The target is prefoldin subunit beta from a TACK group archaeon: MSAGGEELPPSIRQQVARFQQLQQTLNAILVEKQRLEAELMEIRDALEELQKSSDDAVVYKAVGPVLVQTTKQKLVEELSERKELTETRLKLLEKQEQRTREQLDSLQKELRQALSSQGAG

The starting binder is a nanobody: QVQLVESGGGLVQAGGSLRLSCAASGSILILLDMGWYRQAPGKQRELVATISYSGRANYADSVKGRFTISRDNAKNTVYLQMNSLKPEDTAVYYCRHEVLGSTGLYDYWGQGTQVTVSS

A model of the two together, with the target as the first chain:
Amino acid sequence: MSAGGEELPPSIRQQVARFQQLQQTLNAILVEKQRLEAELMEIRDALEELQKSSDDAVVYKAVGPVLVQTTKQKLVEELSERKELTETRLKLLEKQEQRTREQLDSLQKELRQALSSQGAG
Amino acid sequence: QVQLVESGGGLVQAGGSLRLSCAASGSILILLDMGWYRQAPGKQRELVATISYSGRANYADSVKGRFTISRDNAKNTVYLQMNSLKPEDTAVYYCRHEVLGSTGLYDYWGQGTQVTVSS
């Protein structure tokens, strides 16, 4: 739907909208990745410190506003489970990120090709 | 119209670092590829680095491992972090933006910023 050659065709405008949607998806993925990476770092730091303590050390975990006493064994088990779930979620997000970037790359190539064949400078 | 504003050039000693910035303003729908080129005295302009919309970067062999290109799509800005600078990096550095505007796809170039690396 070009008007005198000054407007982009409707098909190109639709692809611009899709480009913007994919960018929003990518941004959301990157934000969640950053959150999970920070969580994973905290878990790894905690496990490293727990490994330095004796097996009968008195340890605490935060439950909301309070500290609840637990054992090293229980806390290591809980943190290890959280670590694995966090790592699994990160792997899924990395796959989603790669797919989204590939879709953006493909769309960019399509836009460039379509606009070059129109003779737009 | 689109205008590009470059900053960050200057004089630096060998081994030093500089960070170039290039911001685009104006009537822009999408910035596709962005990049940096350079031209040393008596030489042709050469590609330094490019970055696609999705963040895929490519580098000239002469700068790999020393230079990093990045982009901020919210600010329509491309950056070039230049580390471990050498006298042979001395050149005028130009940014380029491939801009999808309301009437088509156009390349815009900055005015250039001088980078001088002293030994």

The site is mostly helical. One stretch of the target contributes Val16, Phe19, Gln20 and Gln23, another runs from Arg101 through Leu104, Asp105, Gln108 and Arg112 to Leu115, and a loop near the N-terminus adds Glu6, Glu7 and Leu8. Numbering is sequential along each chain, with no antibody scheme applied. Every structure and binding effect here is computed, and none is measured. Edits are always to the binder and are compared with the baseline, the best design up to that point.

The first design combines Leu32Phe in CDR1 with Ser52Thr and Tyr53Phe in CDR2. Leu32 rests on the target's Phe19 and Gln108, Ser52 grazes its Asp105 and Gln108, and Tyr53 lies against its Phe19, Gln23 and Leu104, hydrogen bonding to Gln23 and, through the backbone, Gln108. The result is a large loss of predicted affinity. No reliable pose emerges, and the three edits cannot be separated.

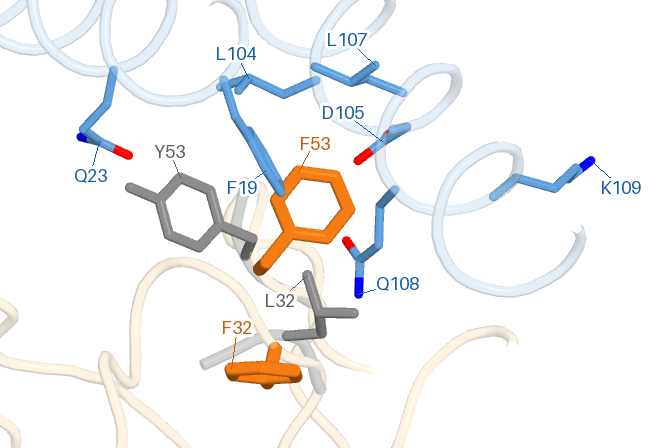
Tyr53Phe and Leu32Phe laid onto the baseline pose near target Phe19 and Gln108, with old side chains gray, new ones orange and target residues blue. Each close-up shows one of several predicted models, with close polar atoms joined by dashes; the text follows the consensus of the predictions, so the two can differ.

Next come Ser54Pro in CDR2 and Leu100Phe and Gly104Ala in CDR3. Ser54 hydrogen bonds to target Arg101 and Asp105 and touches Leu104. Leu100 sits on target Leu8 and Leu115, and Gly104 brushes Leu8. Predicted affinity is far lower than the baseline's, with no dependable pose. Proline removes a hydroxyl and constrains the backbone, but either CDR3 edit could also be responsible.

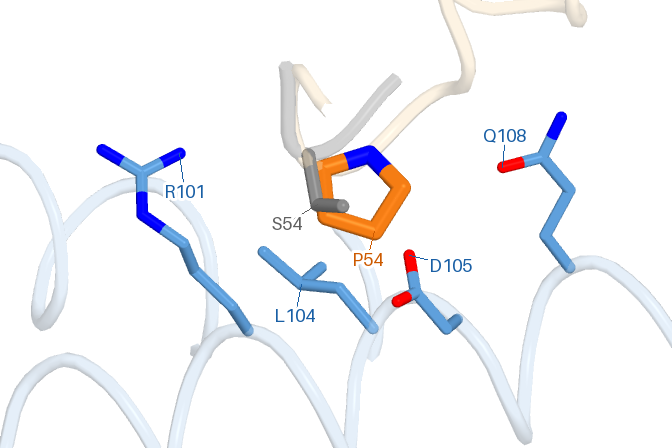
Ser54Pro laid onto the baseline pose beside target Arg101, Leu104 and Asp105.

Leu100Gln alone changes the residue that meets the target's Leu8 and Leu115. For this variant, predicted affinity falls steeply, and the binder cannot be placed with confidence. A polar amide is probably a poor partner for two leucines, since burying it costs hydrogen bonds to water.

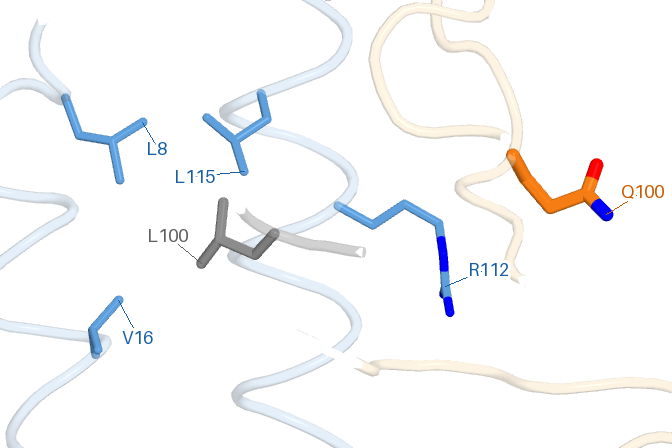
Leu100Gln laid onto the baseline pose near target Leu8 and Leu115.

Tyr53Phe by itself removes the hydroxyl from the ring lying against target Phe19, Gln23 and Leu104. Under this edit, modelled affinity hardly moves, and the baseline stays. The ring still covers Phe19 and Leu104, while the hydrogen bonds to Gln23 and Gln108 disappear. Those bonds seem to be worth little here, and this edit alone does not explain the first design's loss.

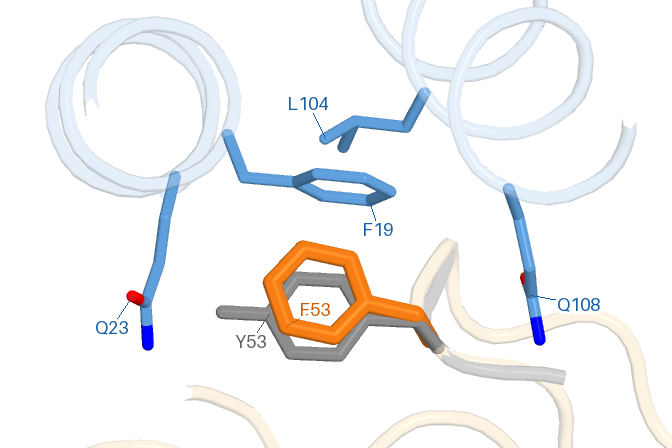
Tyr53Phe among target Phe19, Gln23, Leu104 and Gln108.

Another design groups Leu32Phe, Arg56Ser and Val99Leu. Leu32 contacts target Phe19 and Gln108, Arg56 in CDR2 forms a salt bridge with target Asp105, and Val99 in CDR3 has no lasting contact. As far as binding goes, the set is predicted to be strongly detrimental. It yields no trustworthy pose, so crowding at position 32 and loss of the salt bridge are only candidate causes.

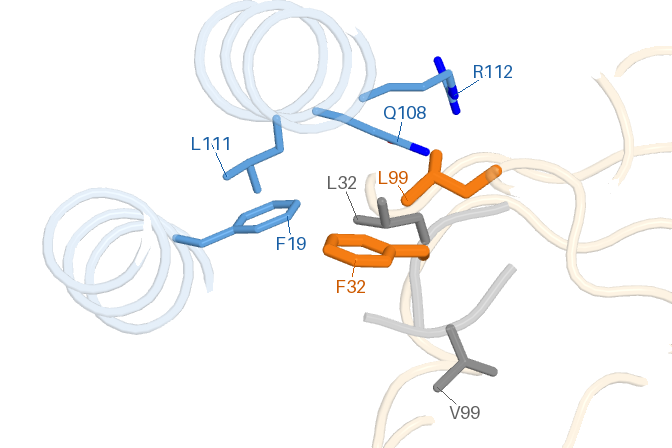
Leu32Phe and Val99Leu laid onto the baseline pose, with target Phe19, Gln108 and Arg112.

Leu32Phe is then joined by Ser52Gly and Ser54Asp. Leu32 lies on target Phe19 and Gln108, Ser52 is at the margin of Asp105 and Gln108, and Ser54 bonds to Arg101 and Asp105. This gives a large predicted loss and no credible pose. The new aspartate might repel target Asp105. Phe32 is also suspect, being common to three heavy losses, though it is never tested alone.

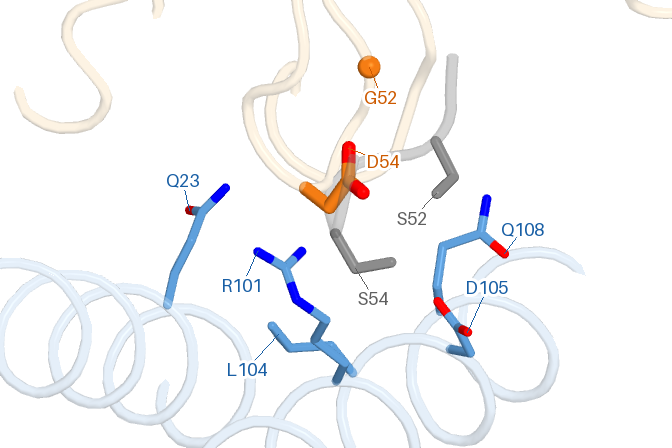
Ser54Asp and Ser52Gly near target Arg101, Asp105 and Gln108.

Leu105Tyr replaces a CDR3 leucine that leans on the target's Arg112 and Leu115. Computed affinity is much lower than the baseline's, and the pose is uncertain. The longer ring with its polar tip may fit badly where a compact hydrocarbon sat.

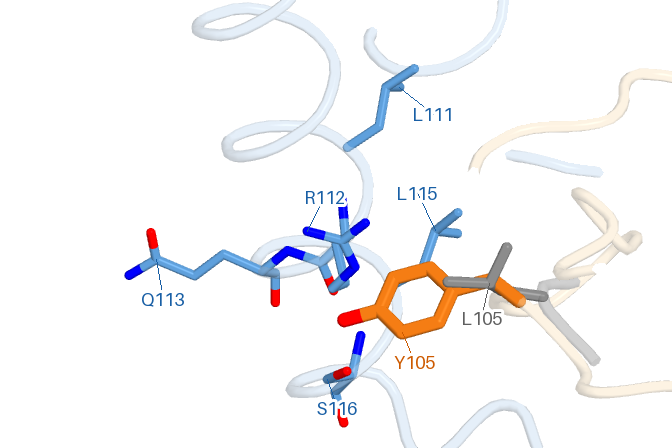
Leu105Tyr laid onto the baseline pose beside target Arg112 and Leu115.

The next design carries Leu29His, Ser52Tyr and Leu105Phe. Leu29 in CDR1 just reaches target Leu8, Ser52 skims Asp105 and Gln108, and Leu105 rests on Arg112 and Leu115. Predicted affinity falls. His29 makes no stable contact, Tyr52 lies on target Asp105, and Phe105 keeps both of the leucine's partners, so a ring can be accommodated there. The pose shifts, however. Binder Ile30 gains target Gln20, but Tyr53 loses its hydrogen bonds, Ser54 leaves target Leu104, and Arg56 approaches the like charge of target Lys109. The added bulk may be displacing CDR2.

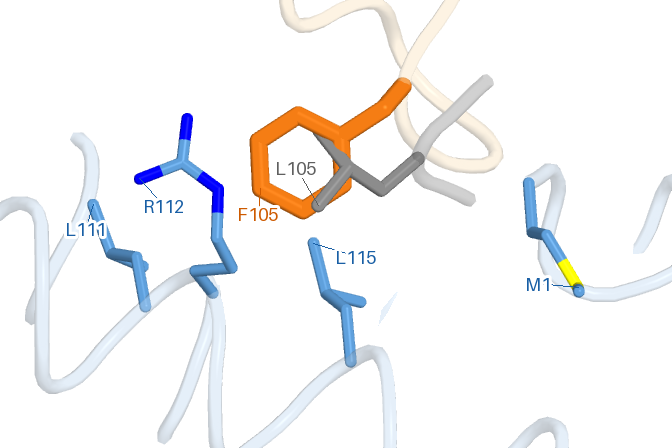
Leu105Phe with target Leu111, Arg112 and Leu115.

Ile30Met alters the CDR1 residue packed against target Val16 and Phe19. Under this edit, expected affinity moves sharply downward, and no convincing pose remains. Both side chains are hydrophobic, so the patch probably favors isoleucine's compact, branched shape over a long, flexible one.

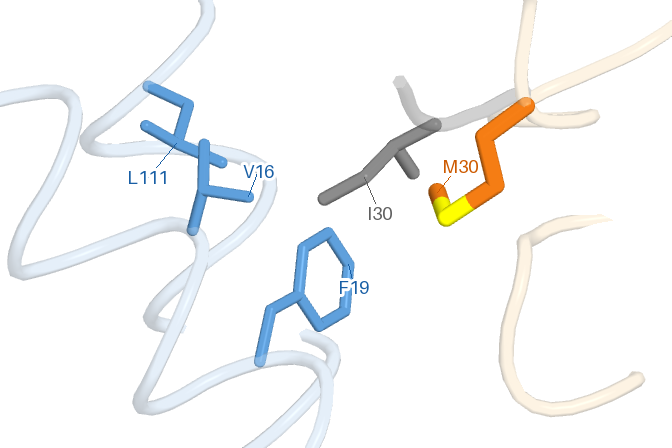
Ile30Met laid onto the baseline pose near target Val16 and Phe19.

Leu32Thr, Asp33Tyr and Ser102Trp come together. Leu32 touches target Phe19 and Gln108, Asp33 hydrogen bonds to Gln108 and pairs with Arg112, and Ser102 in CDR3 grazes the target's N-terminal loop. For binding, the combination is predicted to be detrimental. Thr32 gains a backbone hydrogen bond to target Gln108 but leaves Phe19, Tyr33 only packs against Gln108 and Arg112, and Trp102 bonds main chain to main chain with Leu8. The binder's Arg96 now lies near target Arg112. Trading a salt bridge for like-charge proximity plausibly outweighs the new bonds.

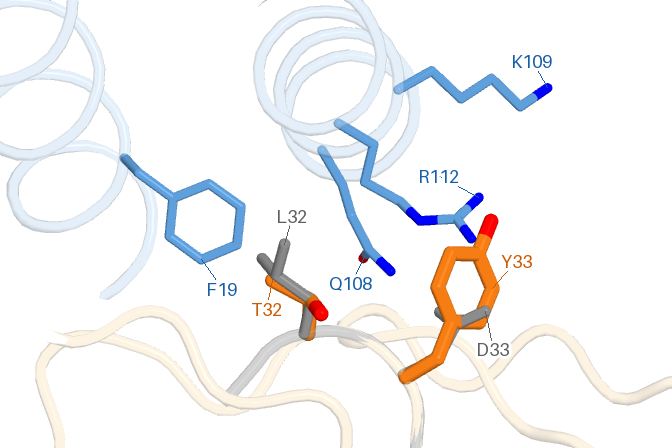
Asp33Tyr and Leu32Thr near target Phe19, Gln108 and Arg112.

Leu31Ile changes a CDR1 residue with no persistent target contact. It gives a gain in predicted affinity and becomes the baseline. Ile31 makes no persistent contact either, so the contacts do not explain the result. Its branching might help set the loop between the binder's Ile30 and Leu32.

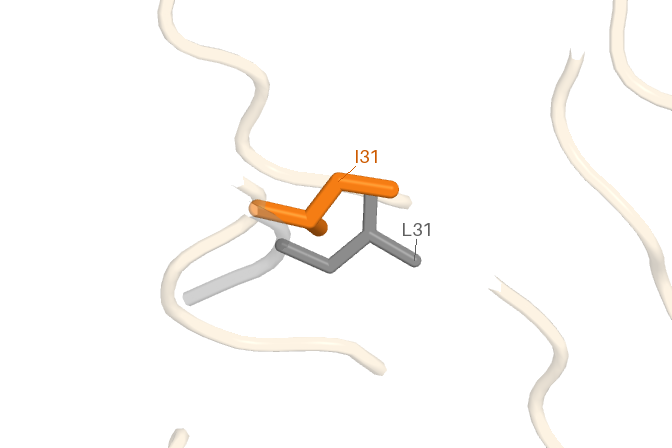
Leu31Ile, with no target residue close enough to be drawn.

Onto that baseline go Tyr53Ser, Ser54Gly and Ser102Arg. Tyr53 here covers target Phe19, Gln23 and Leu104, with a backbone bond to Gln108. Ser54 bonds to target Arg101 and Asp105, and Ser102 barely reaches Glu6, Glu7 and Leu8. Predicted affinity is higher, and all three edits join Ile31 in the baseline.

Ser53 keeps target Phe19 and the backbone bond to Gln108, adding hydrogen bonds to Gln108 and the main chain of Leu104. Gly54 bonds through its backbone to target Arg101 and Asp105, and Arg102 forms a salt bridge with target Glu7. The binder's Leu29 and Ile30 both gain target Gln20. In exchange, Leu32 loses a contact with target Leu111, framework Asn73 its bond to target Gln23, and Leu105 its contact with target Arg112. Smaller side chains probably let CDR2 settle closer to the helix, although this design cannot divide the credit.

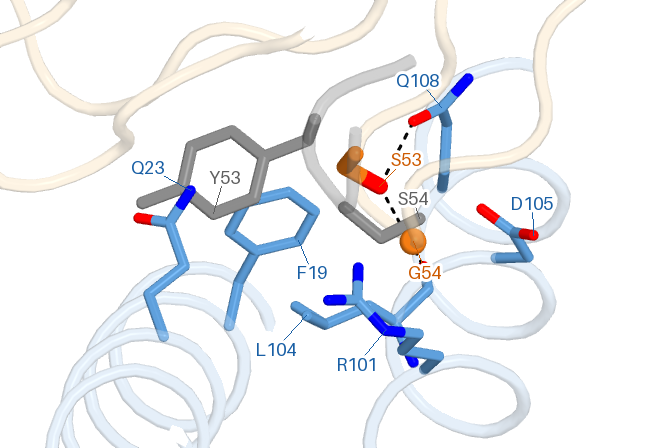
Tyr53Ser and Ser54Gly with target Phe19, Arg101, Leu104, Asp105 and Gln108.

Leu32Tyr, Leu100Tyr and Thr103Pro follow. Leu32 still meets target Phe19 and Gln108, Leu100 now rests on target Leu115 alone, and Thr103 in CDR3 has no regular partner. Modelled affinity falls a long way, leaving no reliable pose. Rings at 32 and 100 again accompany a loss, perhaps through crowding, though proline could also distort CDR3.

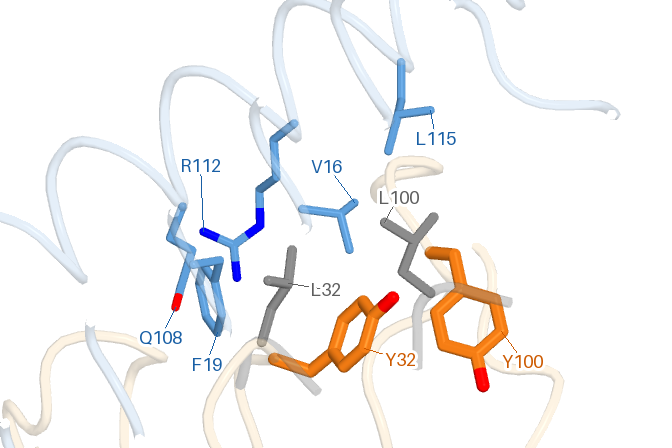
Leu100Tyr and Leu32Tyr laid onto the baseline pose near target Phe19, Gln108 and Leu115.

Ile30Ser, Asp33Ala and Glu98Asp each shorten a contact residue. Ile30 covers target Val16, Phe19 and Gln20, Asp33 bonds to target Gln108, and both Asp33 and CDR3's Glu98 form salt bridges with target Arg112. Under these edits, predicted affinity drops heavily, and the binder has no well-defined placement. Lost hydrophobic packing and weaker charge pairing may both contribute.

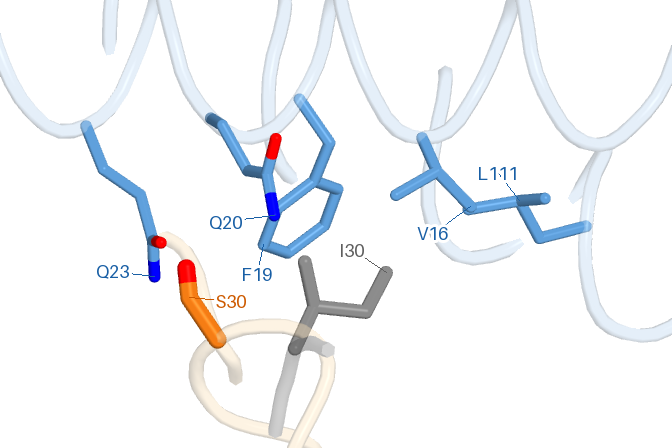
Ile30Ser laid onto the baseline pose near target Val16, Phe19 and Gln20.

Gly55Thr adds a side chain in CDR2 where glycine only skims target Arg101 and Asp105. As far as binding goes, it is predicted to be detrimental. Thr55 packs against Arg101 and hydrogen bonds to it, so the contacts do not account for the loss. The turn may need a backbone conformation that glycine adopts most easily.

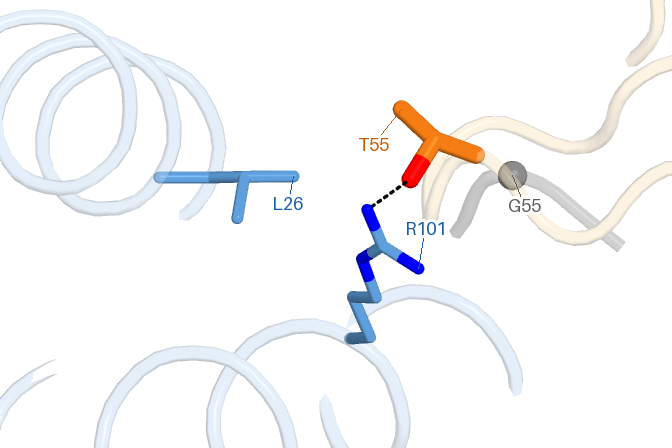
Gly55Thr near target Leu26 and Arg101.

Ser53Tyr restores the original ring in place of the serine that touches target Phe19 and bonds to Leu104 and Gln108. The outcome is a loss of predicted affinity. Tyr53 packs on Phe19, Gln23 and Leu104 and bonds to Gln23, but of serine's hydrogen bonds it keeps only the backbone one to Gln108. The binder's Leu29 and Ile30 also lose target Gln20, and Gly54 loses target Asp105. This isolates serine's advantage in the present baseline, and suggests that the ring holds neighboring residues away from the target.

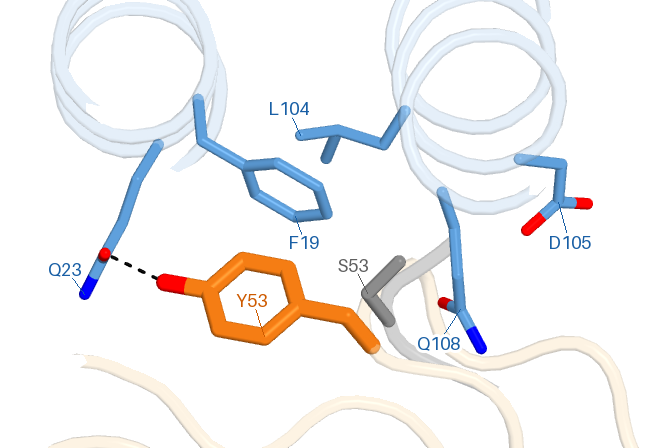
Ser53Tyr among target Phe19, Gln23, Leu104, Asp105 and Gln108.

Gly55Arg replaces the glycine at the edge of target Arg101 and Asp105. Computed affinity is lower than the baseline's. Arg55 packs against Arg101, bringing positive charges together, and Ser53 loses its bond to target Leu104, although binder Leu105 regains target Arg112. Repulsion may contribute, but neutral threonine also loses here, so giving up glycine is the likelier shared cause.

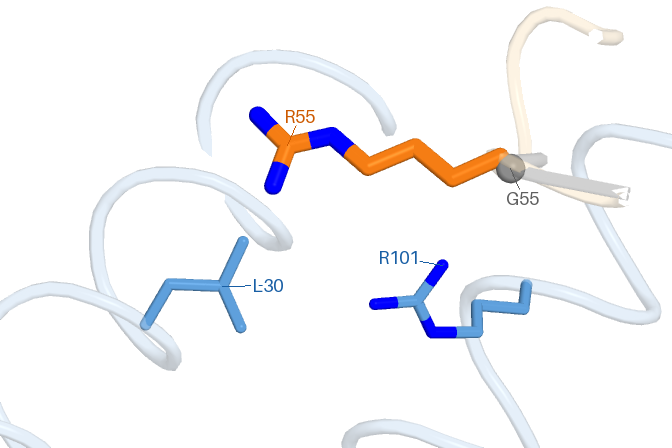
Gly55Arg near target Leu30 and Arg101.

The best design overall carries Leu31Ile, Tyr53Ser, Ser54Gly and Ser102Arg. It is predicted to bind far better than the starting nanobody, with moderate confidence in the modelled interface.

Its sequence is: QVQLVESGGGLVQAGGSLRLSCAASGSILIILDMGWYRQAPGKQRELVATISSGGRANYADSVKGRFTISRDNAKNTVYLQMNSLKPEDTAVYYCRHEVLGRTGLYDYWGQGTQVTVSS

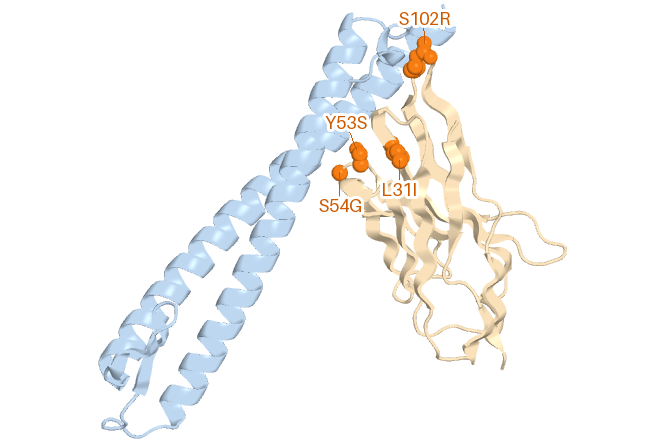
The whole final complex, with the target pale blue, the binder pale orange and the side chains that differ from the start as orange spheres.

Against this target, the predictions favor aliphatic side chains on the hydrophobic patches: binder Ile30 on target Val16 and Phe19, Leu32 on Phe19 and Gln108, and Leu100 and Leu105 on Leu115. Isoleucine is preferred at the binder's position 31, despite making no steady contact. In CDR2 they favor small residues that hydrogen bond along the target helix from Arg101 to Gln108, with serines at 52 and 53 and glycines at 54 and 55. Complementary charges complete the interface, with binder Asp33 and Glu98 on target Arg112, Arg56 on target Asp105, and Arg102 on target Glu7, although none of these pairs is tested alone.

The clearest things to avoid, judging from single edits, are methionine at 30, glutamine at 100, tyrosine at 105, threonine or arginine at 55, and a return to tyrosine at 53 once 54 is glycine. Rings at 32 and 100 also look unfavorable, but that evidence comes only from combined edits.